Client: The target is a PepSY-like domain-containing protein from Bacteroidota, and the binder is a 90-residue minibinder.

Target sequence: MKKLIILVVSMILSASTMHAAEVPEAVKKAFTQKFPTVTNVKWEKENGTEYEASFVIDSKEMSALYTATGALKEIETEIPVADLPQAVVDSVNKKYPNAKIKEAARIDRSDNSVLFEAEIRVGGKKTDILFDGNGNAVN

Starting binder sequence: QQLRQRIEQLRRKIRRMRRRIRLRLQQQQNQGGNQPQPQQIQQEVEQVQEEEQQQEQQQQQQNAASEDDLLMRLMRLYERLQELMRRLQQ

Predicted structure:
């Protein structure tokens, strides 16, 4: 029973990924030019017109989102909590004195802005909060 | 162990999609729209987040044998988020 369930879920997950030949050439070219050292990349079609690369650099999990024409929309990098800007950490501690930051990400957007996402636990409830580099909450 | 890695990858994809939906909802609201579709989508995203949290809490109380069920439930949540994003882009 468990092996059959694993096979079915694995087939569903594999169906959502795509071969590199199915990725537009403009997207592959943009990716290779931006990340020339990456040799192991997983591609997915995000929402009909956008393509997401998932990869690892220096043991950090990353994703990059592209339009079909190769325009880079965002890069997300999983980062250690310790690498969050101090202003972000200070904002979390001020708003949520008993919170613990469990995970963090850096988001580089196409307008050259940088955001940081902190996954925190408050009273056992998981909450994701998005900040700019000065610790201002974005949403 | 490969199953746990897939679960972790899927959790990160869910978080990314949730963030992208929140930002697009905020952008639509800032452009002067109080349309019912964005409010309904916001409520549905919150429901997905609550369901994800319940699944995580249940997994912490259960053994590895339930990881197949967790992966399947997380995949359903991701599919719901993909549909919500598609509705936002119409």
């Amino acid at each position: 029973m468990k092996k059959l369930i694993i096979l079915v879920v694995s087939m569903i997950l594999s169906a959502s990924t795509m071969h590199a030949a199915e990725v537009p050439e403009a997207v592959k070219k943009a990716f290779t030019q931006k990340f020339p050292t990456v040799t192991n990349v997983k591609w997915e079609k995000e929402n009909g017109t956008e393509y997401e690369a998932s990869f690892v650099i220096d043991s950090k999990e990353m994703s990059a989102l592209y339009t079909a024409t190769g325009a880079l929309k965002e890069i997300e990098t999983e980062i250690p909590v310790a690498d969050l800007p101090q202003a972000v950490v200070d904002s979390v501690n001020k708003k949520y004195p008993n919170a613990k930051i469990k995970e963090a990400a850096r988001i580089d957007r196409s307008d050259n802005s940088v955001l940081f996402e902190a996954e925190i636990r408050v009273g056992g409830k998981k909450t994701d909060i998005l900040f700019d580099g000065n610790g201002n909450a974005v949403n | 162990q490969q199953l746990r890695q897939r679960i972790e990858q899927l959790r990160r994809k869910i978080r990314r999609m949730r963030r992208r939906i929140r930002l697009r909802l905020q952008q639509q609201q800032n452009q002067g729209g109080n349309q019912p579709q964005p409010q309904q989508i916001q409520q549905e995203v919150e429901q997905v987040q609550e369901e994800e949290q319940q699944q995580e809490q249940q997994q912490q109380q259960q053994n590895a044998a339930s990881e197949d069920d967790l992966l399947m439930r997380l995949m359903r949540l991701y599919e719901r988020l993909q549909e919500l994003m598609r509705r936002l882009q119409q």

The structures and effects we discuss are all computed, taken from a prediction model's view of the interface, and no experiment has confirmed them. The first design changes four binder residues together: R6Q and R22F on helix 1, P36Q at the start of helix 2, and D68A on helix 3. How does it fare?

Consultant: Predicted binding is reduced, so the starting binder remains the working design. R22 forms a salt bridge with the target's E117, while F22 packs on N139 instead. At position 6, an H-bond to S10 gives way to packing on L13, and A68 loses most of D68's contact with I5 and I6. Position 36 touches nothing steadily in either version. A likely reason is the lost charge pairing at position 22, but the four changes can't be separated.

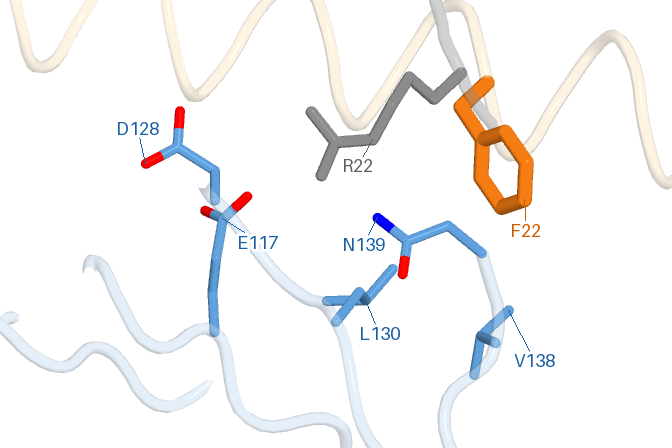
Binder change R22F, with the old side chain in gray, the new one in orange, and target residues E117, D128, L130, V138 and N139 in blue. Dashes in these pictures mark polar contacts in a single prediction; the description keeps to bonds found in a majority of the models.

Client: Next is R19K in the middle of helix 1, together with Q60H on helix 2. Lysine keeps the positive charge, so does the swap matter?

Consultant: The pair is predicted to impair binding, and the working design stays as it was. R19 bridges three target acids, E74, E76 and E117, and packs on I107, E117 and L130. K19 keeps E74, E76, I107 and L130 but loses E117. Position 60 has no steady contact before or after. Arginine's broader charged group probably serves a cluster of acids better than lysine's single amine.

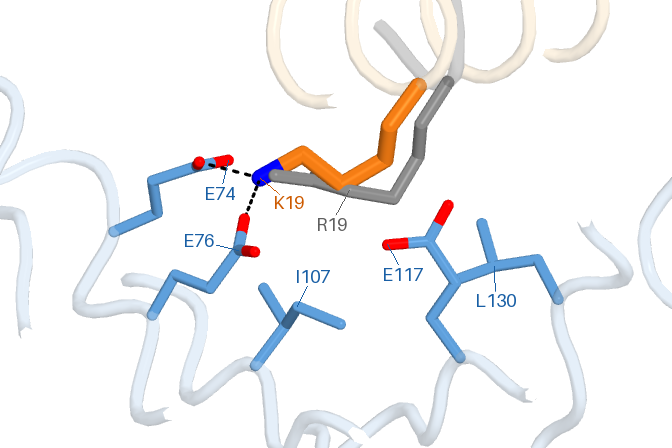
Binder change R19K beside target residues E74, E76, I107, E117 and L130.

Client: The next design makes two changes on helix 1, R15M and M17I. What happens when R15 becomes a long, uncharged side chain?

Consultant: The complex is predicted to be destabilized, and neither change is kept. R15 bridges four target acids, E78, E103, E117 and E119, and also packs on E117 and D128. M15 retains the packing and loses every bridge. I17 still packs on the target's E46, much as M17 does. The likeliest cause is acids left without a positive partner.

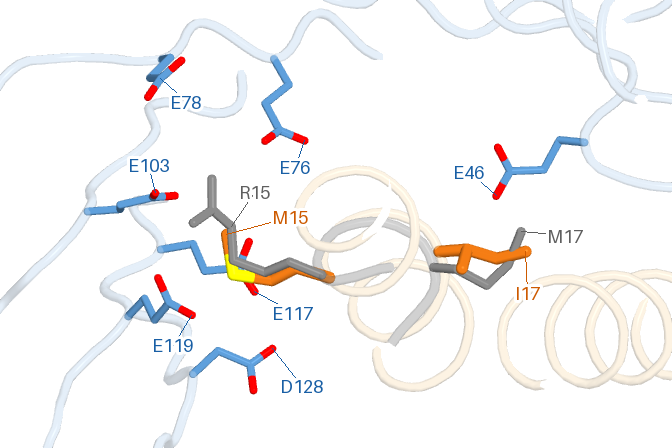
Binder changes R15M and M17I, with target residues E46, E76, E78, E103, E117, E119 and D128.

Client: Now R16S, also on helix 1, with M75V on helix 3. That trades a large charged residue for a small polar one.

Consultant: Predicted binding is essentially unchanged, so the working design is not replaced. R16 has a salt bridge with the target's E52, an H-bond to S63, and packing on S63 and E76. S16 has only an H-bond to E76. V75 still packs on I12 but no longer on L13. Meanwhile the neighboring K13 picks up a bridge to E52, which may offset part of the loss.

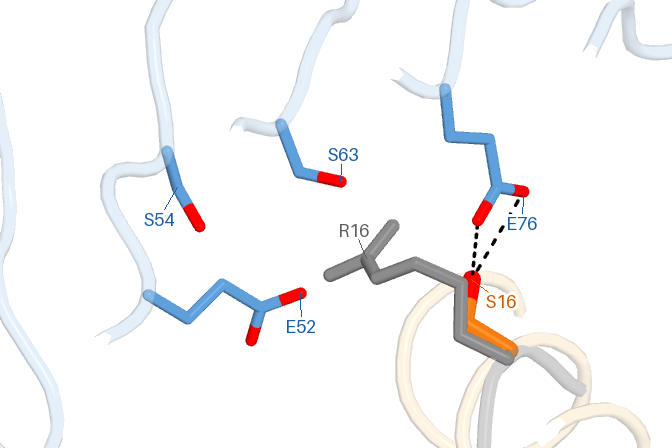
Binder change R16S near target residues E52, S54, S63 and E76.

Client: Position 15 comes up again, this time as R15S, alongside D68N on helix 3. Does a small polar residue do any better there?

Consultant: No, the design is predicted to be deleterious and is set aside. S15 has none of R15's four salt bridges and only grazes E117 and D128. N68 has only weak contact with the target's I5, I6 and V9, where D68 packs on I5 and I6. R12 gains a bridge to E78, yet the prediction still falls. Serine is probably too short and has no charge to offer these acids.

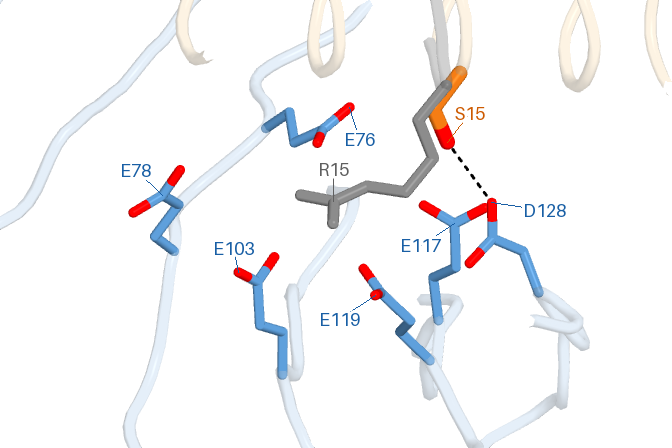
Binder change R15S, with target residues E76, E78, E103, E117, E119 and D128.

Client: What about four changes at once: R15L and R20Q on helix 1, and Q49S and Q60K on helix 2?

Consultant: Predicted binding is greatly reduced, and the working design stands. Before the changes, R15 bridges its four acids, R20 bridges E46, E52 and E74 while packing on L65, and Q49 makes an H-bond to the backbone of K126. Q60 has no steady contact. Afterward, the model cannot place the changed residues with confidence, so there are no new contacts to interpret. Removing two positive charges that face target acids is a plausible cause, though not an isolated one.

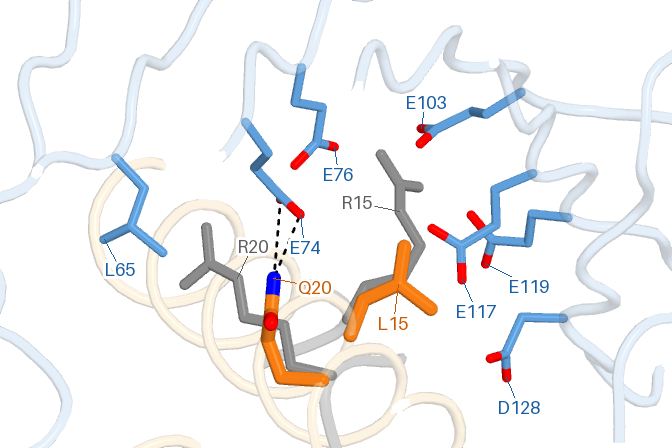
Binder changes R15L and R20Q, with target residues L65, E74, E76, E103, E117, E119 and D128.

Client: The next design stays on helix 2, with P36Q and Q53N. Position 53 lies against the target's G124 to K126 stretch.

Consultant: This one is predicted to improve binding, and both changes enter the working design. Q53 makes H-bonds to the backbone of G124 and K126 and packs on K125. N53 keeps the K126 bond and the packing but gives up G124. Position 36 still has no steady contact. Elsewhere, the binder's E50 gains a salt bridge with the target's K125, while R22 and R24 each lose one. That new bridge may help, but the contacts don't clearly account for the gain.

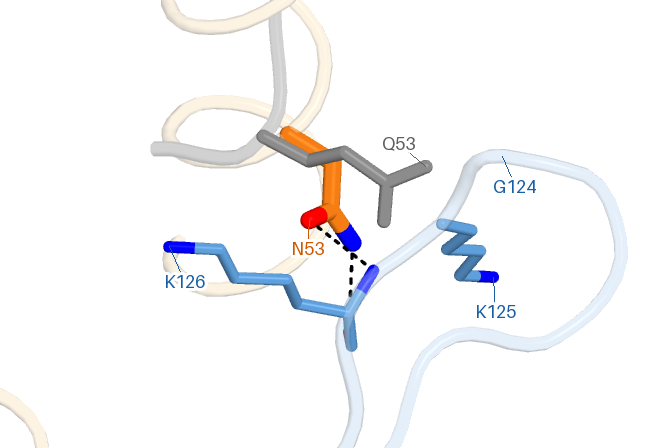
Binder change Q53N beside target residues G124, K125 and K126.

Client: From that new working design, four changes follow: E50D and E56K on helix 2, and D68A and Y78T on helix 3. E56K reverses a charge.

Consultant: Predicted binding is reduced, and all four are dropped. E56 bridges the target's R121 and K126, whereas K56 sits near K126 with the same charge. D50 barely reaches K125, which E50 bridges. A68 and T78 lose contacts that are already faint. Repulsion between like charges at position 56 is a reasonable explanation, with the other three changes as possible contributors.

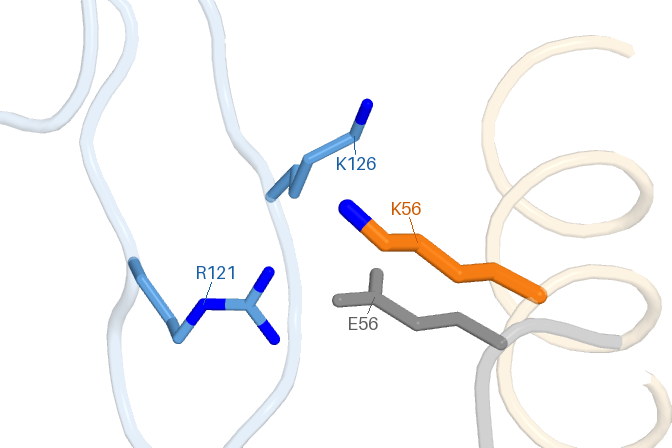
Binder change E56K, with target residues R121 and K126.

Client: Here is another charge reversal, E8K near the start of helix 1, paired with R73K on helix 3. Which way does it go?

Consultant: It is predicted to be beneficial, and the pair is carried forward. E8 lies close to the target's E103, acid facing acid. K8 has no steady contact, but that clash of charge is gone. Position 73 touches nothing steadily in either form. Q26 also gains an H-bond to the backbone of V138. Relief of repulsion at position 8 fits the result.

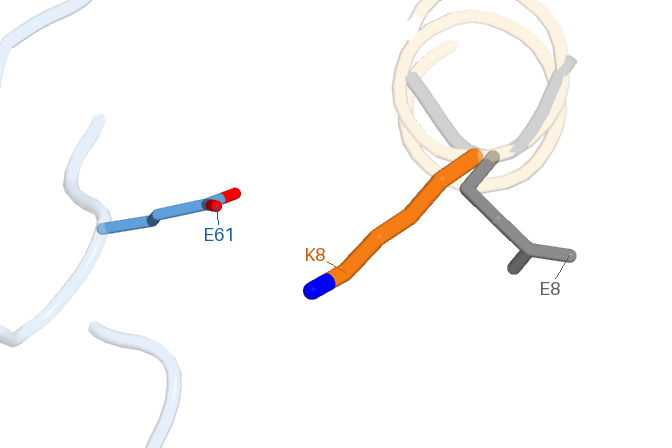
Binder change E8K, with target residue E61.

Client: R16 returns as R16F, along with R22T, both on helix 1. Could an aromatic ring work at position 16?

Consultant: The complex is predicted to be strongly destabilized, and the working design is unchanged. R16 now bridges E52 and E76 and packs on S63 and E76. F16 only packs on E52. T22 packs on N139, where R22 has just a faint contact with D128. A bulky, nonpolar ring is probably a poor match for acidic surroundings, although R22T may share the blame.

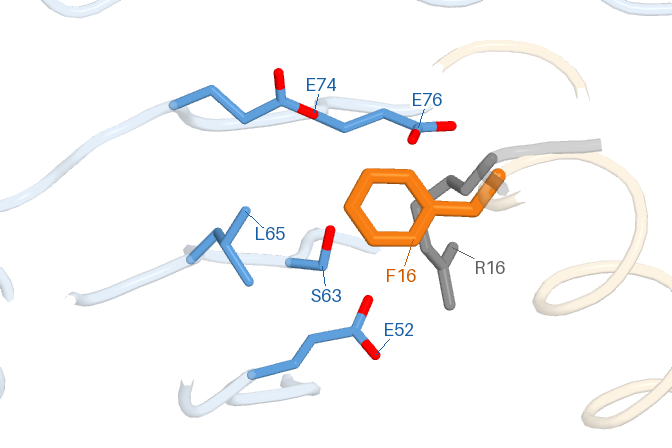
Binder change R16F beside target residues E52, S63, L65, E74 and E76.

Client: Then comes R15N on helix 1 with D69Y on helix 3. Asparagine is polar, so can it stand in for arginine?

Consultant: Not by this prediction: binding is reduced, and the design is not adopted. N15 makes one H-bond to the target's E119 in place of R15's four salt bridges. R19 also loses its bridge to E117. Position 69 has no steady contact either way. A neutral side chain likely can't balance so many acids.

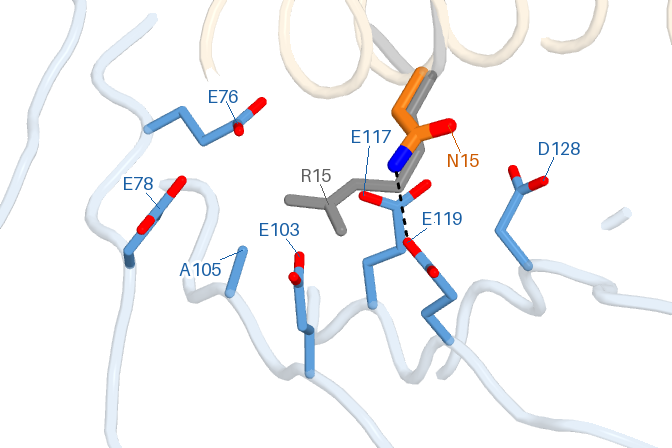
Binder change R15N, with target residues E76, E78, E103, A105, E117, E119 and D128.

Client: The next design has K8E, R15Q and M17E on helix 1, plus E79N on helix 3. How do those four do together?

Consultant: They are predicted to be highly deleterious, and none is kept. E8 is again close to the target's E103, and E17 sits near E46, so both place acid against acid. Q15 packs on E117 and D128 and H-bonds to D128, but has no salt bridge. N79 loses only a marginal contact with I12. The shift toward negative charge on helix 1 probably explains much of the drop.

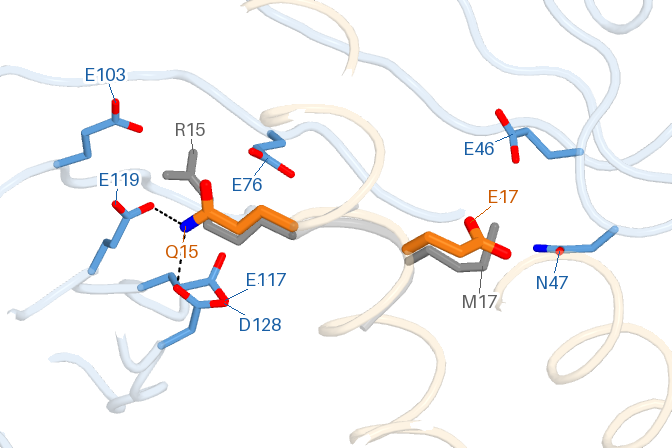
Binder changes R15Q and M17E, with target residues E46, N47, E76, E103, E117, E119 and D128.

Client: Methionine is back at position 15, as R15M, now with L71V on helix 3.

Consultant: Predicted binding is reduced once more, and the working design holds. M15 packs on E117, E119 and D128 but makes none of R15's salt bridges. V71 barely touches L13, whereas L71 packs on V9 and L13. Lost charge pairing and a smaller nonpolar side chain could both contribute.

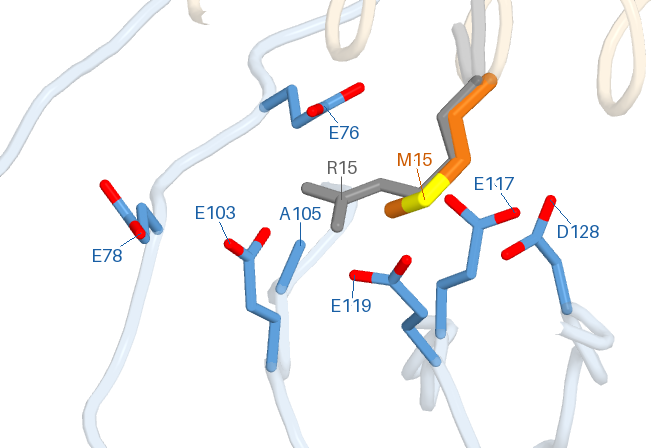
Binder change R15M near target residues E76, E78, E103, A105, E117, E119 and D128.

Client: Four more: K8N, R19K and R22K on helix 1, and N53Y on helix 2.

Consultant: The set is predicted to impair binding severely, so it goes no further. K19 again keeps E74 and E76 but loses E117. K22 gains an H-bond to the backbone of D128, and N8 has no steady contact. Y53 bonds to the backbone of G124 rather than K126 and packs on G124 and K125. R12 also loses its bridge to E61. The weaker hold on the acids is a likely factor, but the contributions can't be divided.

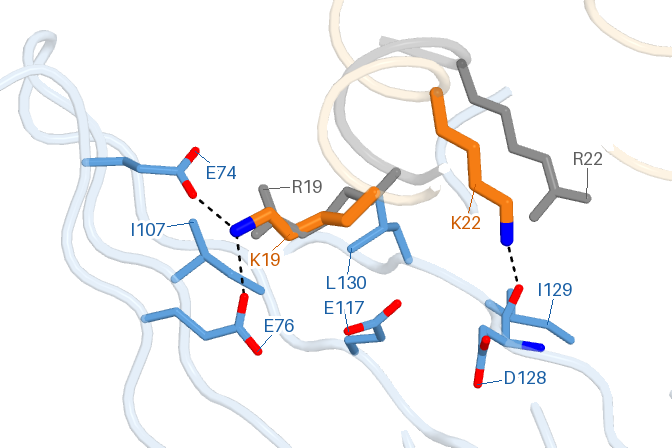
Binder changes R19K and R22K, with target residues E74, E76, I107, E117, D128, I129 and L130.

Client: Now Q9H, R12D and K13R on helix 1, with L70F on helix 3. R12D puts an acid where an arginine bridges E61 and E78.

Consultant: Even so, the design is predicted to improve binding, and all four changes are carried forward. H9 packs on K42 and E44 and H-bonds to E44, where Q9 has no steady contact. R13 keeps K13's bridge to E44 and adds one to E46. D12 looks unfavorable, close to E61, E78 and E103, though K8 now bridges E78. F70 has no steady contact. The gains at positions 9 and 13 may outweigh the cost at 12, but that is only an inference.

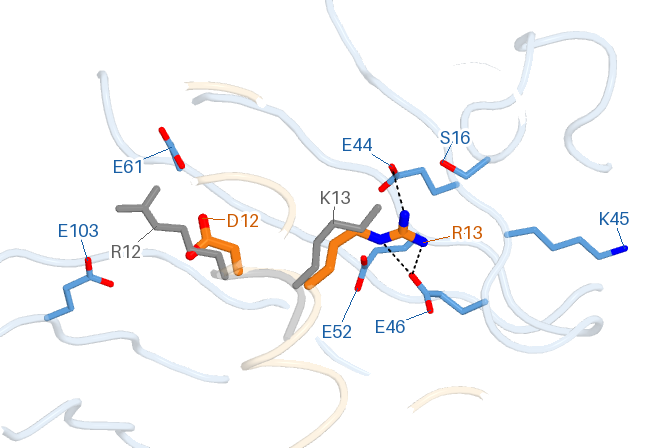
Binder changes K13R and R12D, with target residues S16, E44, K45, E46, E52, E61 and E103.

Client: And Y78F with R86D, both on helix 3?

Consultant: Together they are predicted to be neutral, so the working design stays. F78 loses Y78's H-bond to the target's E46, as expected without the hydroxyl. D86, like R86, barely touches N47. R13 gains a bridge to E52 and an H-bond to the backbone of K45, which may compensate.

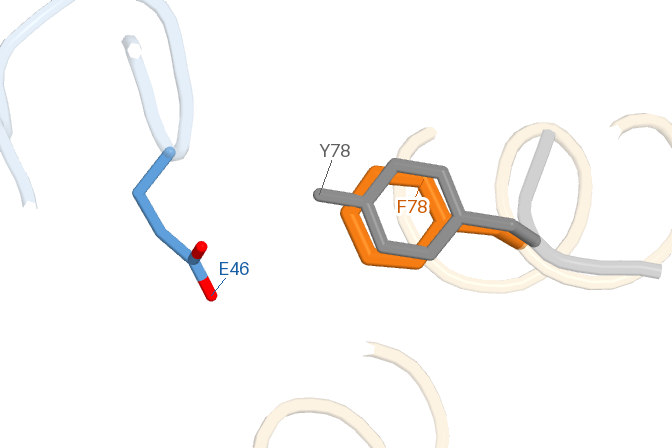
Binder change Y78F beside target residue E46.

Client: So which design ends up on top?

Consultant: The one that added Q9H, R12D, K13R and L70F to the earlier P36Q, Q53N, E8K and R73K. Its predicted binding is far better than the starting binder's, and its interface is modelled with confidence.

Final binder sequence: QQLRQRIKHLRDRIRRMRRRIRLRLQQQQNQGGNQQQPQQIQQEVEQVQEEENQQEQQQQQQNAASEDDFLMKLMRLYERLQELMRRLQQ

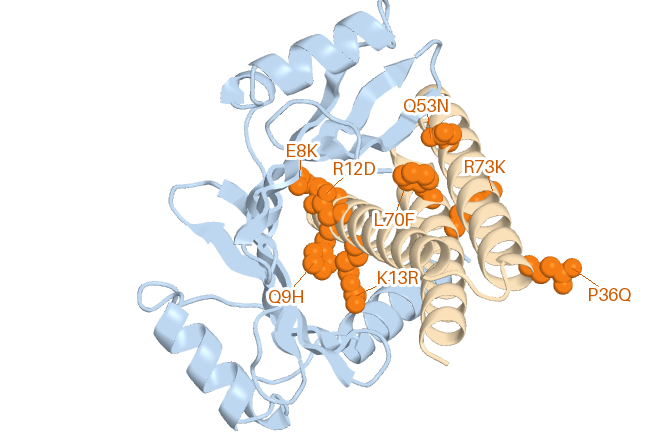
The whole final complex, with the target in pale blue, the binder in pale orange, and side chains that differ from the start as orange spheres.

Client: What does this target want from a binder?

Consultant: The predictions favor a positively charged helix 1 against the target's acidic strands. Position 15 gives the most consistent signal: Met, Ser, Leu, Asn and Gln all appear in designs that lose predicted binding, always alongside other changes. Arginine is the choice there. It is also favored at 19, where both designs with lysine do worse, and probably at 20. Position 16 is less strict, since serine comes through in a neutral pair, but phenylalanine is best avoided. At 8, lysine is preferable to glutamate. Histidine at 9 and arginine at 13 belong to a favorable set, as does D12, whose own value remains doubtful.

Helix 2 meets a basic patch, so the predictions favor acids at 50 and 56, and a small polar residue such as asparagine at 53. On helix 3, nonpolar residues at 71 and 75 suit the target's V9 and L13, though the evidence there is thinner. Above all, avoid placing acids against the acidic strands or a lysine against K126, and avoid giving up the arginines that bridge several acids at once.